The site on DNA-directed RNA polymerase subunit Rpo11 posed a mixed chemical problem. Exposed hydrophobic side chains sat beside acidic ones on a helix, while a neighbouring strand offered backbone hydrogen bonds and charges of both signs. An antibody Fv had to cover the greasy patches without burying polar groups unpartnered. All structures and binding outcomes here were computed, not measured.

Target: MIVKVLALEKDKVRLIIQGEGHTFMNALVEEILSDPDVDVARYTIEFQFSDPELLVTTKNKKNPLPIIRKACKRITGHCDEILKGIKKTKA

Starting Fv: VH: QVQLVQSGAEVKKPGSSVKVSCKASGGSFRQSIISWVRQAPGQGLEYLGYILAEYGTTNYNEKFKGRVTITADKSTSTAYMELSSLRSEDTAVYYCARGYYIQYDPRGSMRVWGQGTMVTVSS VL: DVVMTQSPLSLPVTLGQPASISCRSSQSLLNIYGLQLLNWFQQRPGQSPRRLIYKASFRSSGVPDRFSGSGSGTDFTLKISRVEAEDVGVYYCMQSFQLPYTFGQGTKLEIK

The two are predicted to dock like this:
């Protein structure tokens, strides 16, 4: 995963997230939207296989980066648990 | 905290209408999809319809088309569901549920639910 | 309409043991972007439903990690690795692939 910063302000961030697709990006946006301080969270993949662009804005000038970091950690934990389940079922 | 708070219980006569409110606090009301689901006593869950809070676009379950109207007021972060021509079989707990519009899954998935509003239809 | 069929409809479980609930849809819930549009809800006695799992396998914020979802296409499973007393209630699957949204019949989980 390679991340490029397109915009960074007190309450707004725009990122390109290279190497990810709909499965990860949709889950990421769901987790970001769970934070009560988020105003807008969305991603766009303009063409099939284009790199996703993530937009996050917040209310009350809250920093969006910790919100994104927390959401990423939640999803990483989900992936680890899925892998553990697959290993157990193959036995 | 992201919460949905619904209006109080109502007792209605057959043939009348009921309007249930659902006030959202916290989170993005702009990206909210507010869905309405009911549960008759001892029964399962039944989808009524939704509204896209930003655009006002609605969808209604055809079973209720013509009797259900869903609206939203962005200035108060409140959605409303009105059910007309009430019958005794409309006696149920009515829930609002909040999901989020996400472009490639634009229908939401009912992440947060209100406390429910009991609507009793009796003569 | 997409028909959602749960099994079992009643699930007595010994405290601390695993539980598994099956949900089958009458058509694939995989959209053209590769998303599995299947959700799981828990309704404890006297409470509103609570979303446990979305997109077949993603746990909602605040849901304990003993809950997991799996499956694809038409066959989906909710697992509880170790049932606790607070897990008593009715579990519903719901498809959000096609309107109208439709729910399974519910599975009542109880401690025996």
């Amino acid at each position: 995963m390679i991340v490029k910063v397109l915009a960074l302000e007190k309450d707004k961030v725009r990122l390109i997230i290279q190497g990810e697709g709909h499965t990860f990006m949709n889950a990421l946006v769901e987790e970001i939207l769970s934070d009560p301080d988020v105003d807008v969270a969305r991603y766009t993949i303009e063409f099939q296989f284009s790199d996703p662009e993530l937009l996050v804005t917040t209310k009350n000038k809250k920093n969006p980066l910790p919100i994104i970091r927390k959401a990423c950690k939640r999803i990483t934990g989900h992936c680890d648990e899925i892998l553990k389940g697959i290993k157990k079922t193959k036995a | 905290q992201v919460q949905l708070v619904q209006s109080g219980a109502e007792v209605k006569k057959p043939g009348s209408s009921v309007k249930v409110s659902c006030k959202a606090s916290g989170g993005s009301f702009r990206q909210s999809i507010i869905s309405w689901v009911r549960q008759a006593p001892g029964q399962g869950l039944e989808y009524l319809g939704y509204i896209l809070a930003e655009y006002g676009t609605t969808n209604y379950n055809e079973k209720f088309k013509g009797r259900v109207t869903i609206t939203a007021d962005k200035s108060t972060s409140t959605a409303y569901m009105e059910l007309s021509s009430l019958r005794s079989e409309d006696t149920a707990v009515y829930y609002c549920a909040r999901g989020y519009y996400i472009q490639y899954d634009p229908r939401g998935s009912m992440r947060v639910w209100g406390q429910g509003t009991m609507v009793t239809v009796s003569s | 309409d997409v028909v959602m069929t749960q099994s079992p409809l009643s699930l007595p479980v010994t405290l601390g043991q695993p539980a598994s609930i099956s949900c089958r849809s009458s058509q694939s819930l995989l959209n053209i972007y590769g998303l599995q549009l299947l959700n799981w809800f828990q309704q404890r006695p006297g409470q509103s439903p609570r979303r446990l799992i979305y997109k077949a396998s993603f746990r909602s914020s605040g849901v304990p990690d003993r809950f997991s979802g799996s499956g694809s296409g038409t066959d989906f499973t909710l697992k509880i690795s170790r049932v606790e007393a607070e897990d008593v209630g009715v579990y519903y699957c719901m498809q959000s692939f096609q309107l109208p949204y439709t729910f399974g019949q519910g599975t009542k989980l109880e401690i025996k």

Binder residues are marked HC (heavy chain) or LC (light chain), and unmarked residues belong to the target. Numbering is sequential along each chain, not by an antibody scheme. Each variant was built on and compared with the working design, the best so far.

## Variant 1

R to L at HC position 111, with R to Y at LC position 59, gave a predicted loss and was dropped. HC R111 had hydrogen-bonded to the E30 backbone and rested on S34, while LC R59 had contacted H78 and formed a salt bridge with E81. The variant could not be placed reliably, leaving its contacts and each change's share unknown.

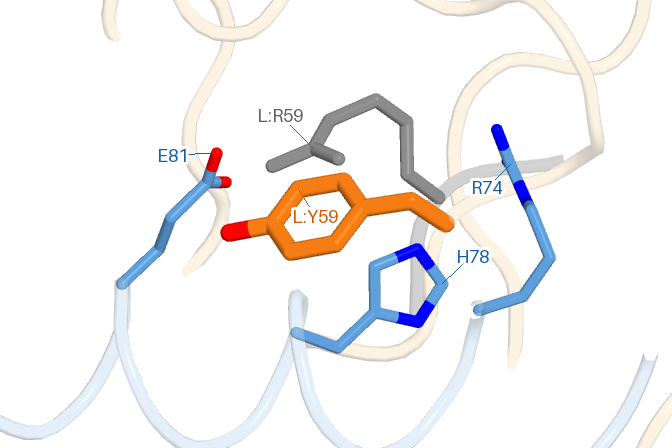
R to Y at LC position 59, overlaid on the earlier pose, with the old side chain gray, the new one orange and target R74, H78 and E81 blue. Each close-up shows one of several predicted models, with close polar atoms joined by dashes; some don't hold up in repeat predictions, and the text doesn't count them.

## Variant 2

With Q to E at HC position 103 and D to S at HC position 105, predicted binding was stronger. Both CDR-H3 residues had only grazed the target. HC E103 now formed a salt bridge with R42 and a hydrogen bond from its backbone to N26, and HC S105 also bonded to N26. Either better polar match could explain the gain, and both changes were kept.

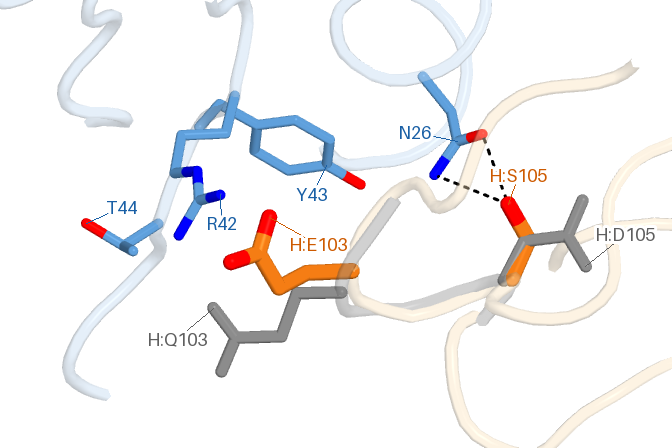
Q to E at HC position 103 and D to S at HC position 105, with target N26, R42, Y43 and T44.

## Variant 3

Combining I to V at HC position 102 with S to F at LC position 57 decreased predicted affinity. HC I102 had covered V29, E30 and L33, but the shorter valine reached only V29. The LC position lost its backbone hydrogen bond to H78, and HC Q31 left L33. A regained salt bridge between LC R59 and E81 apparently did not compensate, and neither change was kept.

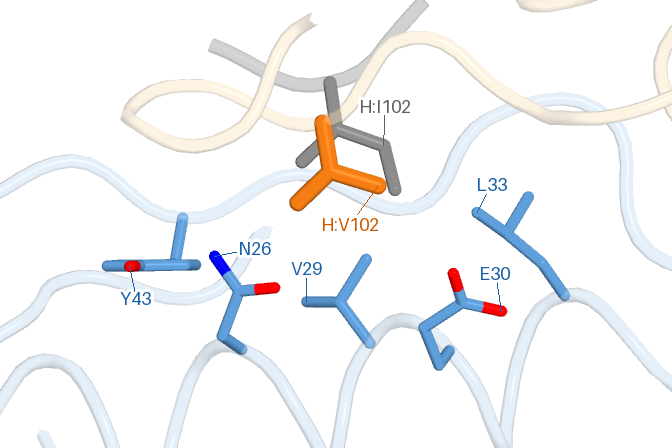
I to V at HC position 102, with target V29, E30 and L33.

## Variant 4

S to L at HC position 28 produced a large predicted loss. The CDR-H1 serine had lain against D39 and hydrogen-bonded to the backbones of V38 and D39. No dependable pose emerged for leucine, which lacks a hydroxyl and was probably too bulky for this close approach. Serine stayed.

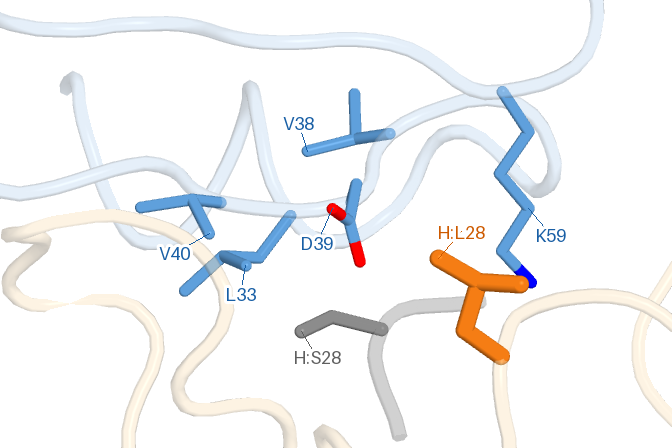
S to L at HC position 28, overlaid on the earlier pose near target V38 and D39.

## Variant 5

After A to P at HC position 53 and S to N at LC position 96, the modelled interaction got stronger, and both entered the working design. Neither position touched the target consistently, before or after. Elsewhere, LC Y54 gained a hydrogen bond to the A27 backbone and packing against E31. An indirect effect on loop shape is plausible, but the contacts did not establish a cause.

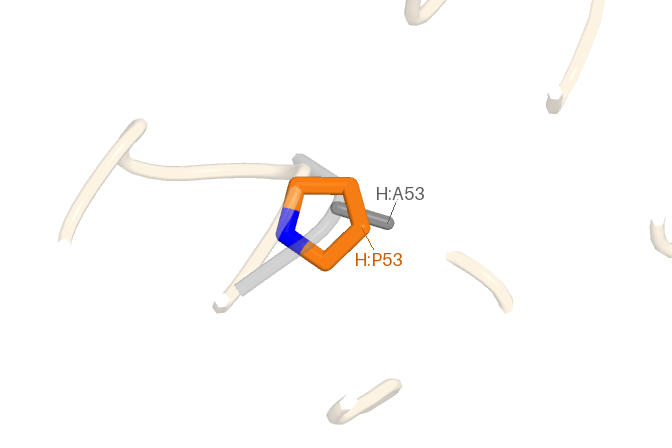
A to P at HC position 53, with no target residue near enough to draw.

## Variant 6

R to S at HC position 30 and E to Q at HC position 103 made predicted binding much weaker and were discarded. HC R30 had paired with D39, and HC E103 with R42. The new pose was uncertain, but neutral replacements cannot form salt bridges, so lost charge pairing was the likely cause.

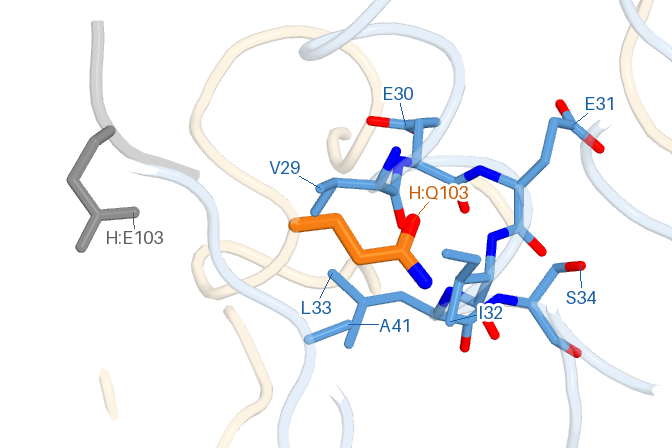
E to Q at HC position 103, overlaid on the earlier pose with target V29, E30, L33 and A41.

## Variant 7

Y to N at HC position 100, together with Y to A at LC position 33, sharply decreased predicted affinity. The HC ring had rested on L33 and the LC ring on H22. Smaller side chains presumably left these surfaces uncovered, although no trustworthy pose showed this or separated the effects. Both tyrosines remained.

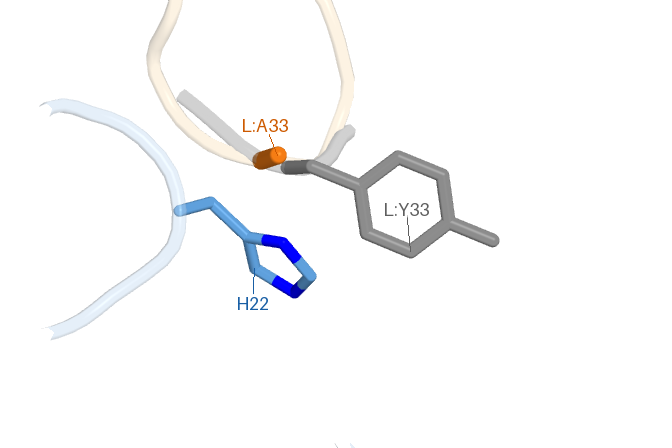
Y to A at LC position 33, overlaid on the earlier pose beside target H22.

## Variant 8

R to Y at HC position 107 brought a predicted gain and was carried forward. The change swapped a flexible, charged side chain in CDR-H3 for a neutral aromatic one. Neither made lasting contact with the target, so the contacts did not explain the result.

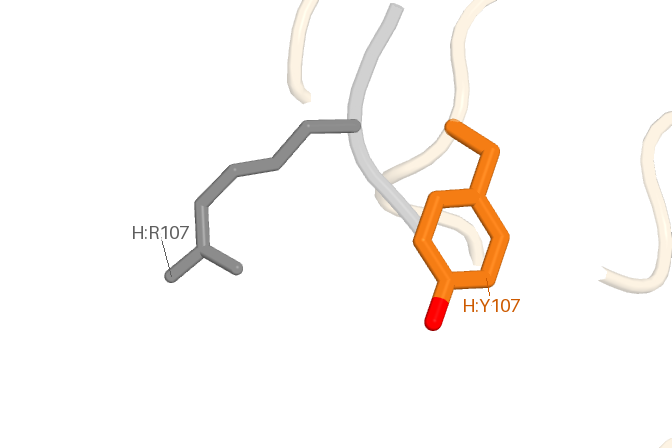
R to Y at HC position 107, with no target residue within drawing range.

## Variant 9

With E to G at HC position 103, the modelled interaction got much weaker. The glutamate had lain against R42 and paired with its charge. Glycine removed that side chain and may also have loosened the loop, though the resulting pose was unresolved. The working design retained glutamate.

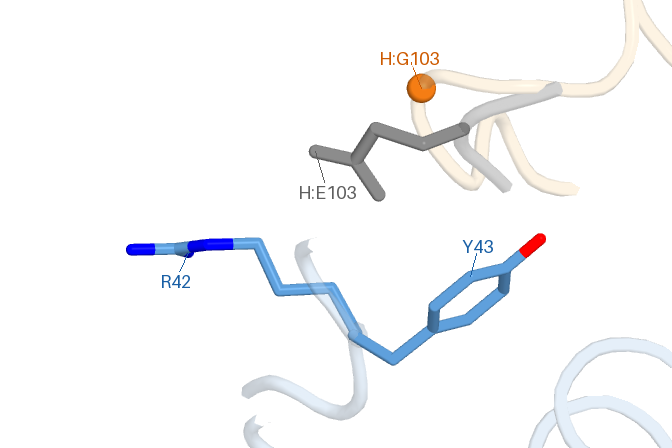
E to G at HC position 103, with target R42 and Y43.

## Variant 10

G to A at HC position 27 and S to Y at HC position 109 gave a large predicted loss and were set aside. The HC G27 backbone had hydrogen-bonded to P36 and K59, whereas HC S109 had only brushed E30. Added bulk at either place might have disturbed the fit, but the variant's placement was too uncertain to tell.

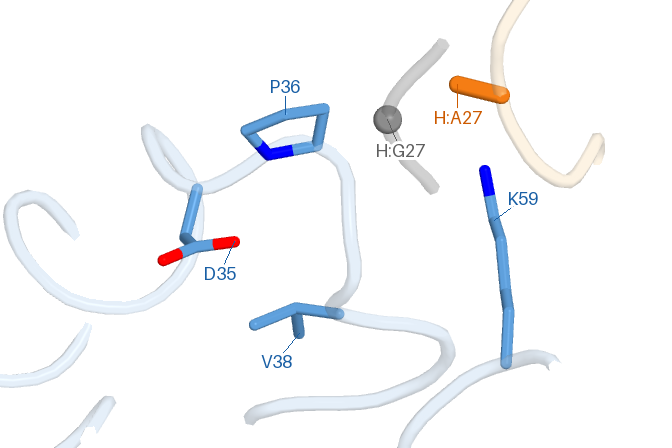
G to A at HC position 27, with target D35, P36, V38 and K59.

## Variant 11

Following I to L at HC position 102 and Y to R at LC position 54, predicted affinity decreased greatly. Leucine, like valine earlier, held V29 but lost E30 and L33. The arginine formed salt bridges with E30 and E31, yet gave up the tyrosine's packing against A27 and E31. HC V2 also left P36, and HC E103 lost its bond to N26. New charge pairs apparently could not offset a poorer fit, and both changes were rejected.

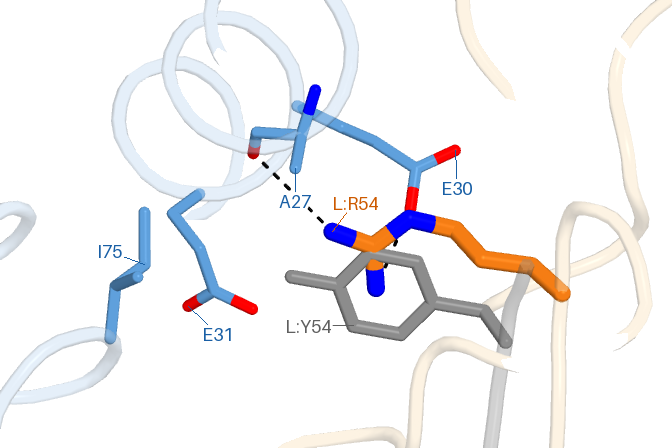
Y to R at LC position 54, with target A27, E30, E31 and I75.

## Variant 12

Q to M at HC position 31 plus Y to F at HC position 100 left predicted binding much weaker, so neither was adopted. Both original residues had leaned on L33, and HC Q31 had also hydrogen-bonded to the A41 backbone. Each change roughly preserved size while removing a polar group. The lost amide is a reasonable suspect, but no reliable pose or single change confirmed it.

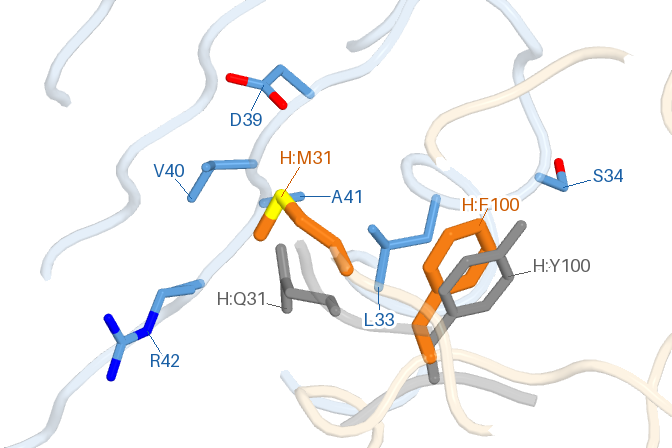
Q to M at HC position 31 and Y to F at HC position 100, overlaid on the earlier pose near target L33 and A41.

## Variant 13

Made alone, R to S at HC position 30 caused a large predicted loss. The salt bridge to D39 gave way to a hydrogen bond with its backbone. Farther off, LC Y54 lost packing against A27, and LC F58 against I75. This suggested that the charge pair helped seat the whole Fv, consistent with variant 6. Arginine stayed.

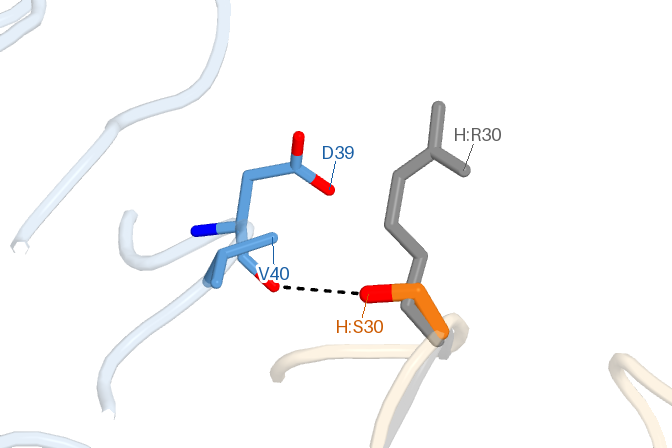
R to S at HC position 30, with target D39 and V40.

## Variant 14

R to H at LC position 59 left predicted affinity essentially unchanged. Arginine had rested on H78 and paired with E81, while histidine merely skimmed E31. That salt bridge therefore seemed dispensable, although the working design kept the arginine.

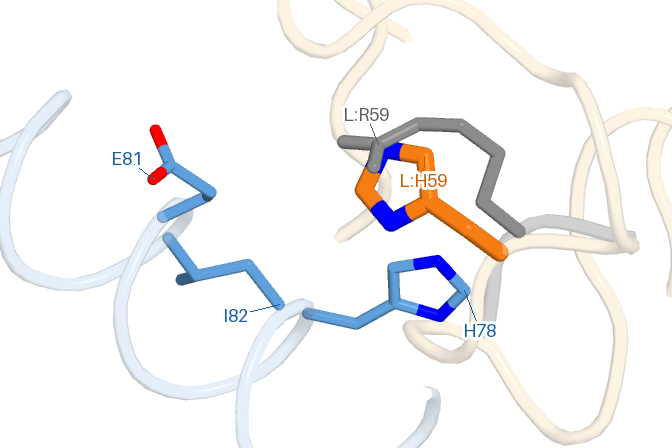
R to H at LC position 59, with target H78, E81 and I82.

## Variant 15

G to R at HC position 26 made the modelled interaction far weaker and was dropped. The glycine had scarcely contacted P36 and K59, and the variant had no well-defined pose. Arginine may have been repelled by K59 or distorted a turn that needed glycine, but the contacts did not settle this.

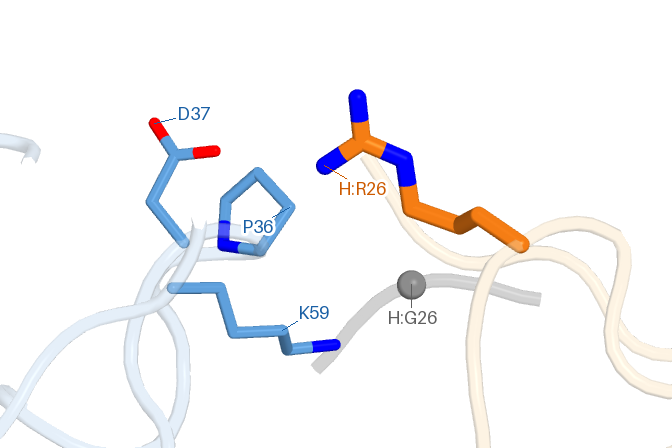
G to R at HC position 26, overlaid on the earlier pose near target P36, D37 and K59.

## Variant 16

With L to T at LC position 35, predicted binding was much weaker. The CDR-L1 leucine had nestled against H22 and N26. Shorter and more polar, threonine probably could not fill that space, though its contacts could not be assigned. Leucine was retained.

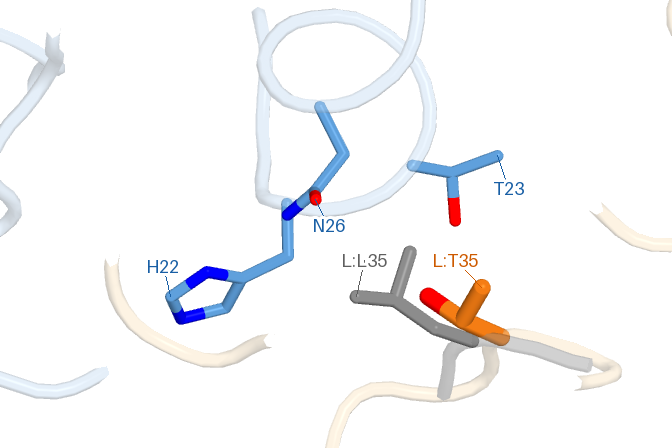
L to T at LC position 35, with target H22, T23 and N26.

## Variant 17

G to A at HC position 27, now with R to K at HC position 111, gave a large predicted loss and was discarded. The glycine had bonded to P36 and K59, and the arginine had lain on S34. The new arrangement was uncertain. Sharing alanine with variant 10 pointed toward a need for glycine, but that change was never tested alone.

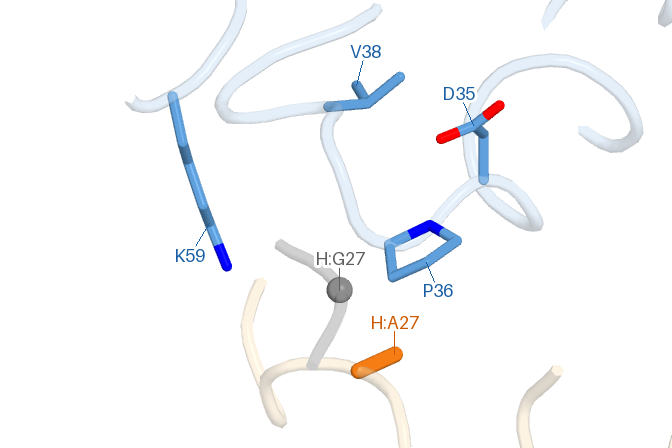
G to A at HC position 27, beside target P36, V38 and K59.

## Variant 18

K to S at LC position 55 increased predicted affinity and was kept. The CDR-L2 lysine had packed against N26, hydrogen-bonded to it and formed a salt bridge with E30. Serine preserved only the hydrogen bond, and HC E103 lost its backbone bond to N26. Lost contacts do not explain a gain, but with LC R51 already paired to E30, confining a long, charged lysine may have cost more than it returned.

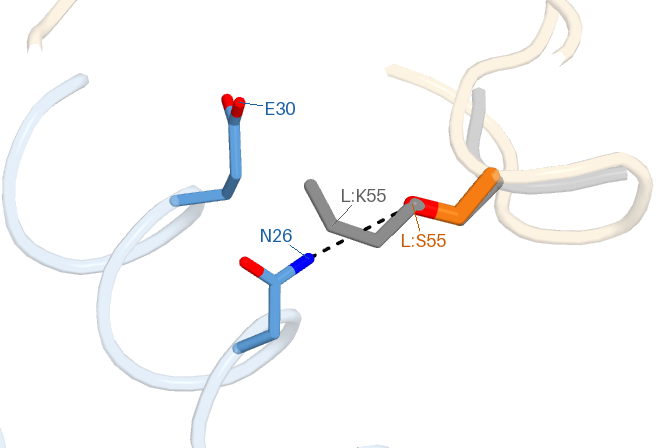
K to S at LC position 55, with target N26 and E30.

## The resulting design

Variant 18 was the best overall: VH: QVQLVQSGAEVKKPGSSVKVSCKASGGSFRQSIISWVRQAPGQGLEYLGYILPEYGTTNYNEKFKGRVTITADKSTSTAYMELSSLRSEDTAVYYCARGYYIEYSPYGSMRVWGQGTMVTVSS VL: DVVMTQSPLSLPVTLGQPASISCRSSQSLLNIYGLQLLNWFQQRPGQSPRRLIYSASFRSSGVPDRFSGSGSGTDFTLKISRVEAEDVGVYYCMQNFQLPYTFGQGTKLEIK

It differed from the start by HC P53, HC E103, HC S105, HC Y107, LC S55 and LC N96. Its predicted binding was much stronger than that of the starting Fv, and its interface was modelled with moderate confidence.

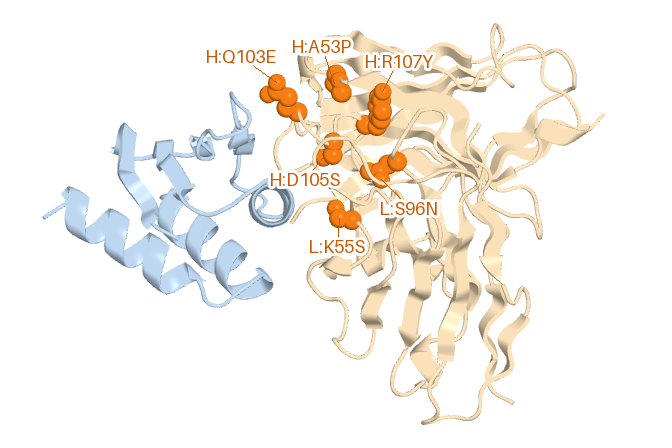
The whole final complex, with the target pale blue, the binder pale orange and the changed side chains as orange spheres.

## What the target wants

Along the target strand, the predictions favored complementary charges, with arginine at HC position 30 facing D39 and glutamate at HC position 103 facing R42. Nearby, they favored a compact CDR-H1, with glycine at HC position 26, serine at HC position 28 and probably glycine between them.

On the helix, they favored leucine at LC position 35 and small hydrogen-bonding side chains toward N26, namely serine at LC position 55 and possibly at HC position 105. Paired changes gave more tentative support to HC Q31, HC Y100 and HC I102 around L33, and to tyrosines at LC positions 33 and 54. HC Y104, LC R51 and LC F58 also lined the interface but were never varied.

The predictions argued against adding bulk at HC positions 26 to 28, neutralizing the partners of D39 and R42, or trimming the hydrophobic cover of the helix. They did not favor every salt bridge, since those from LC positions 55 and 59 could each be given up without a predicted loss.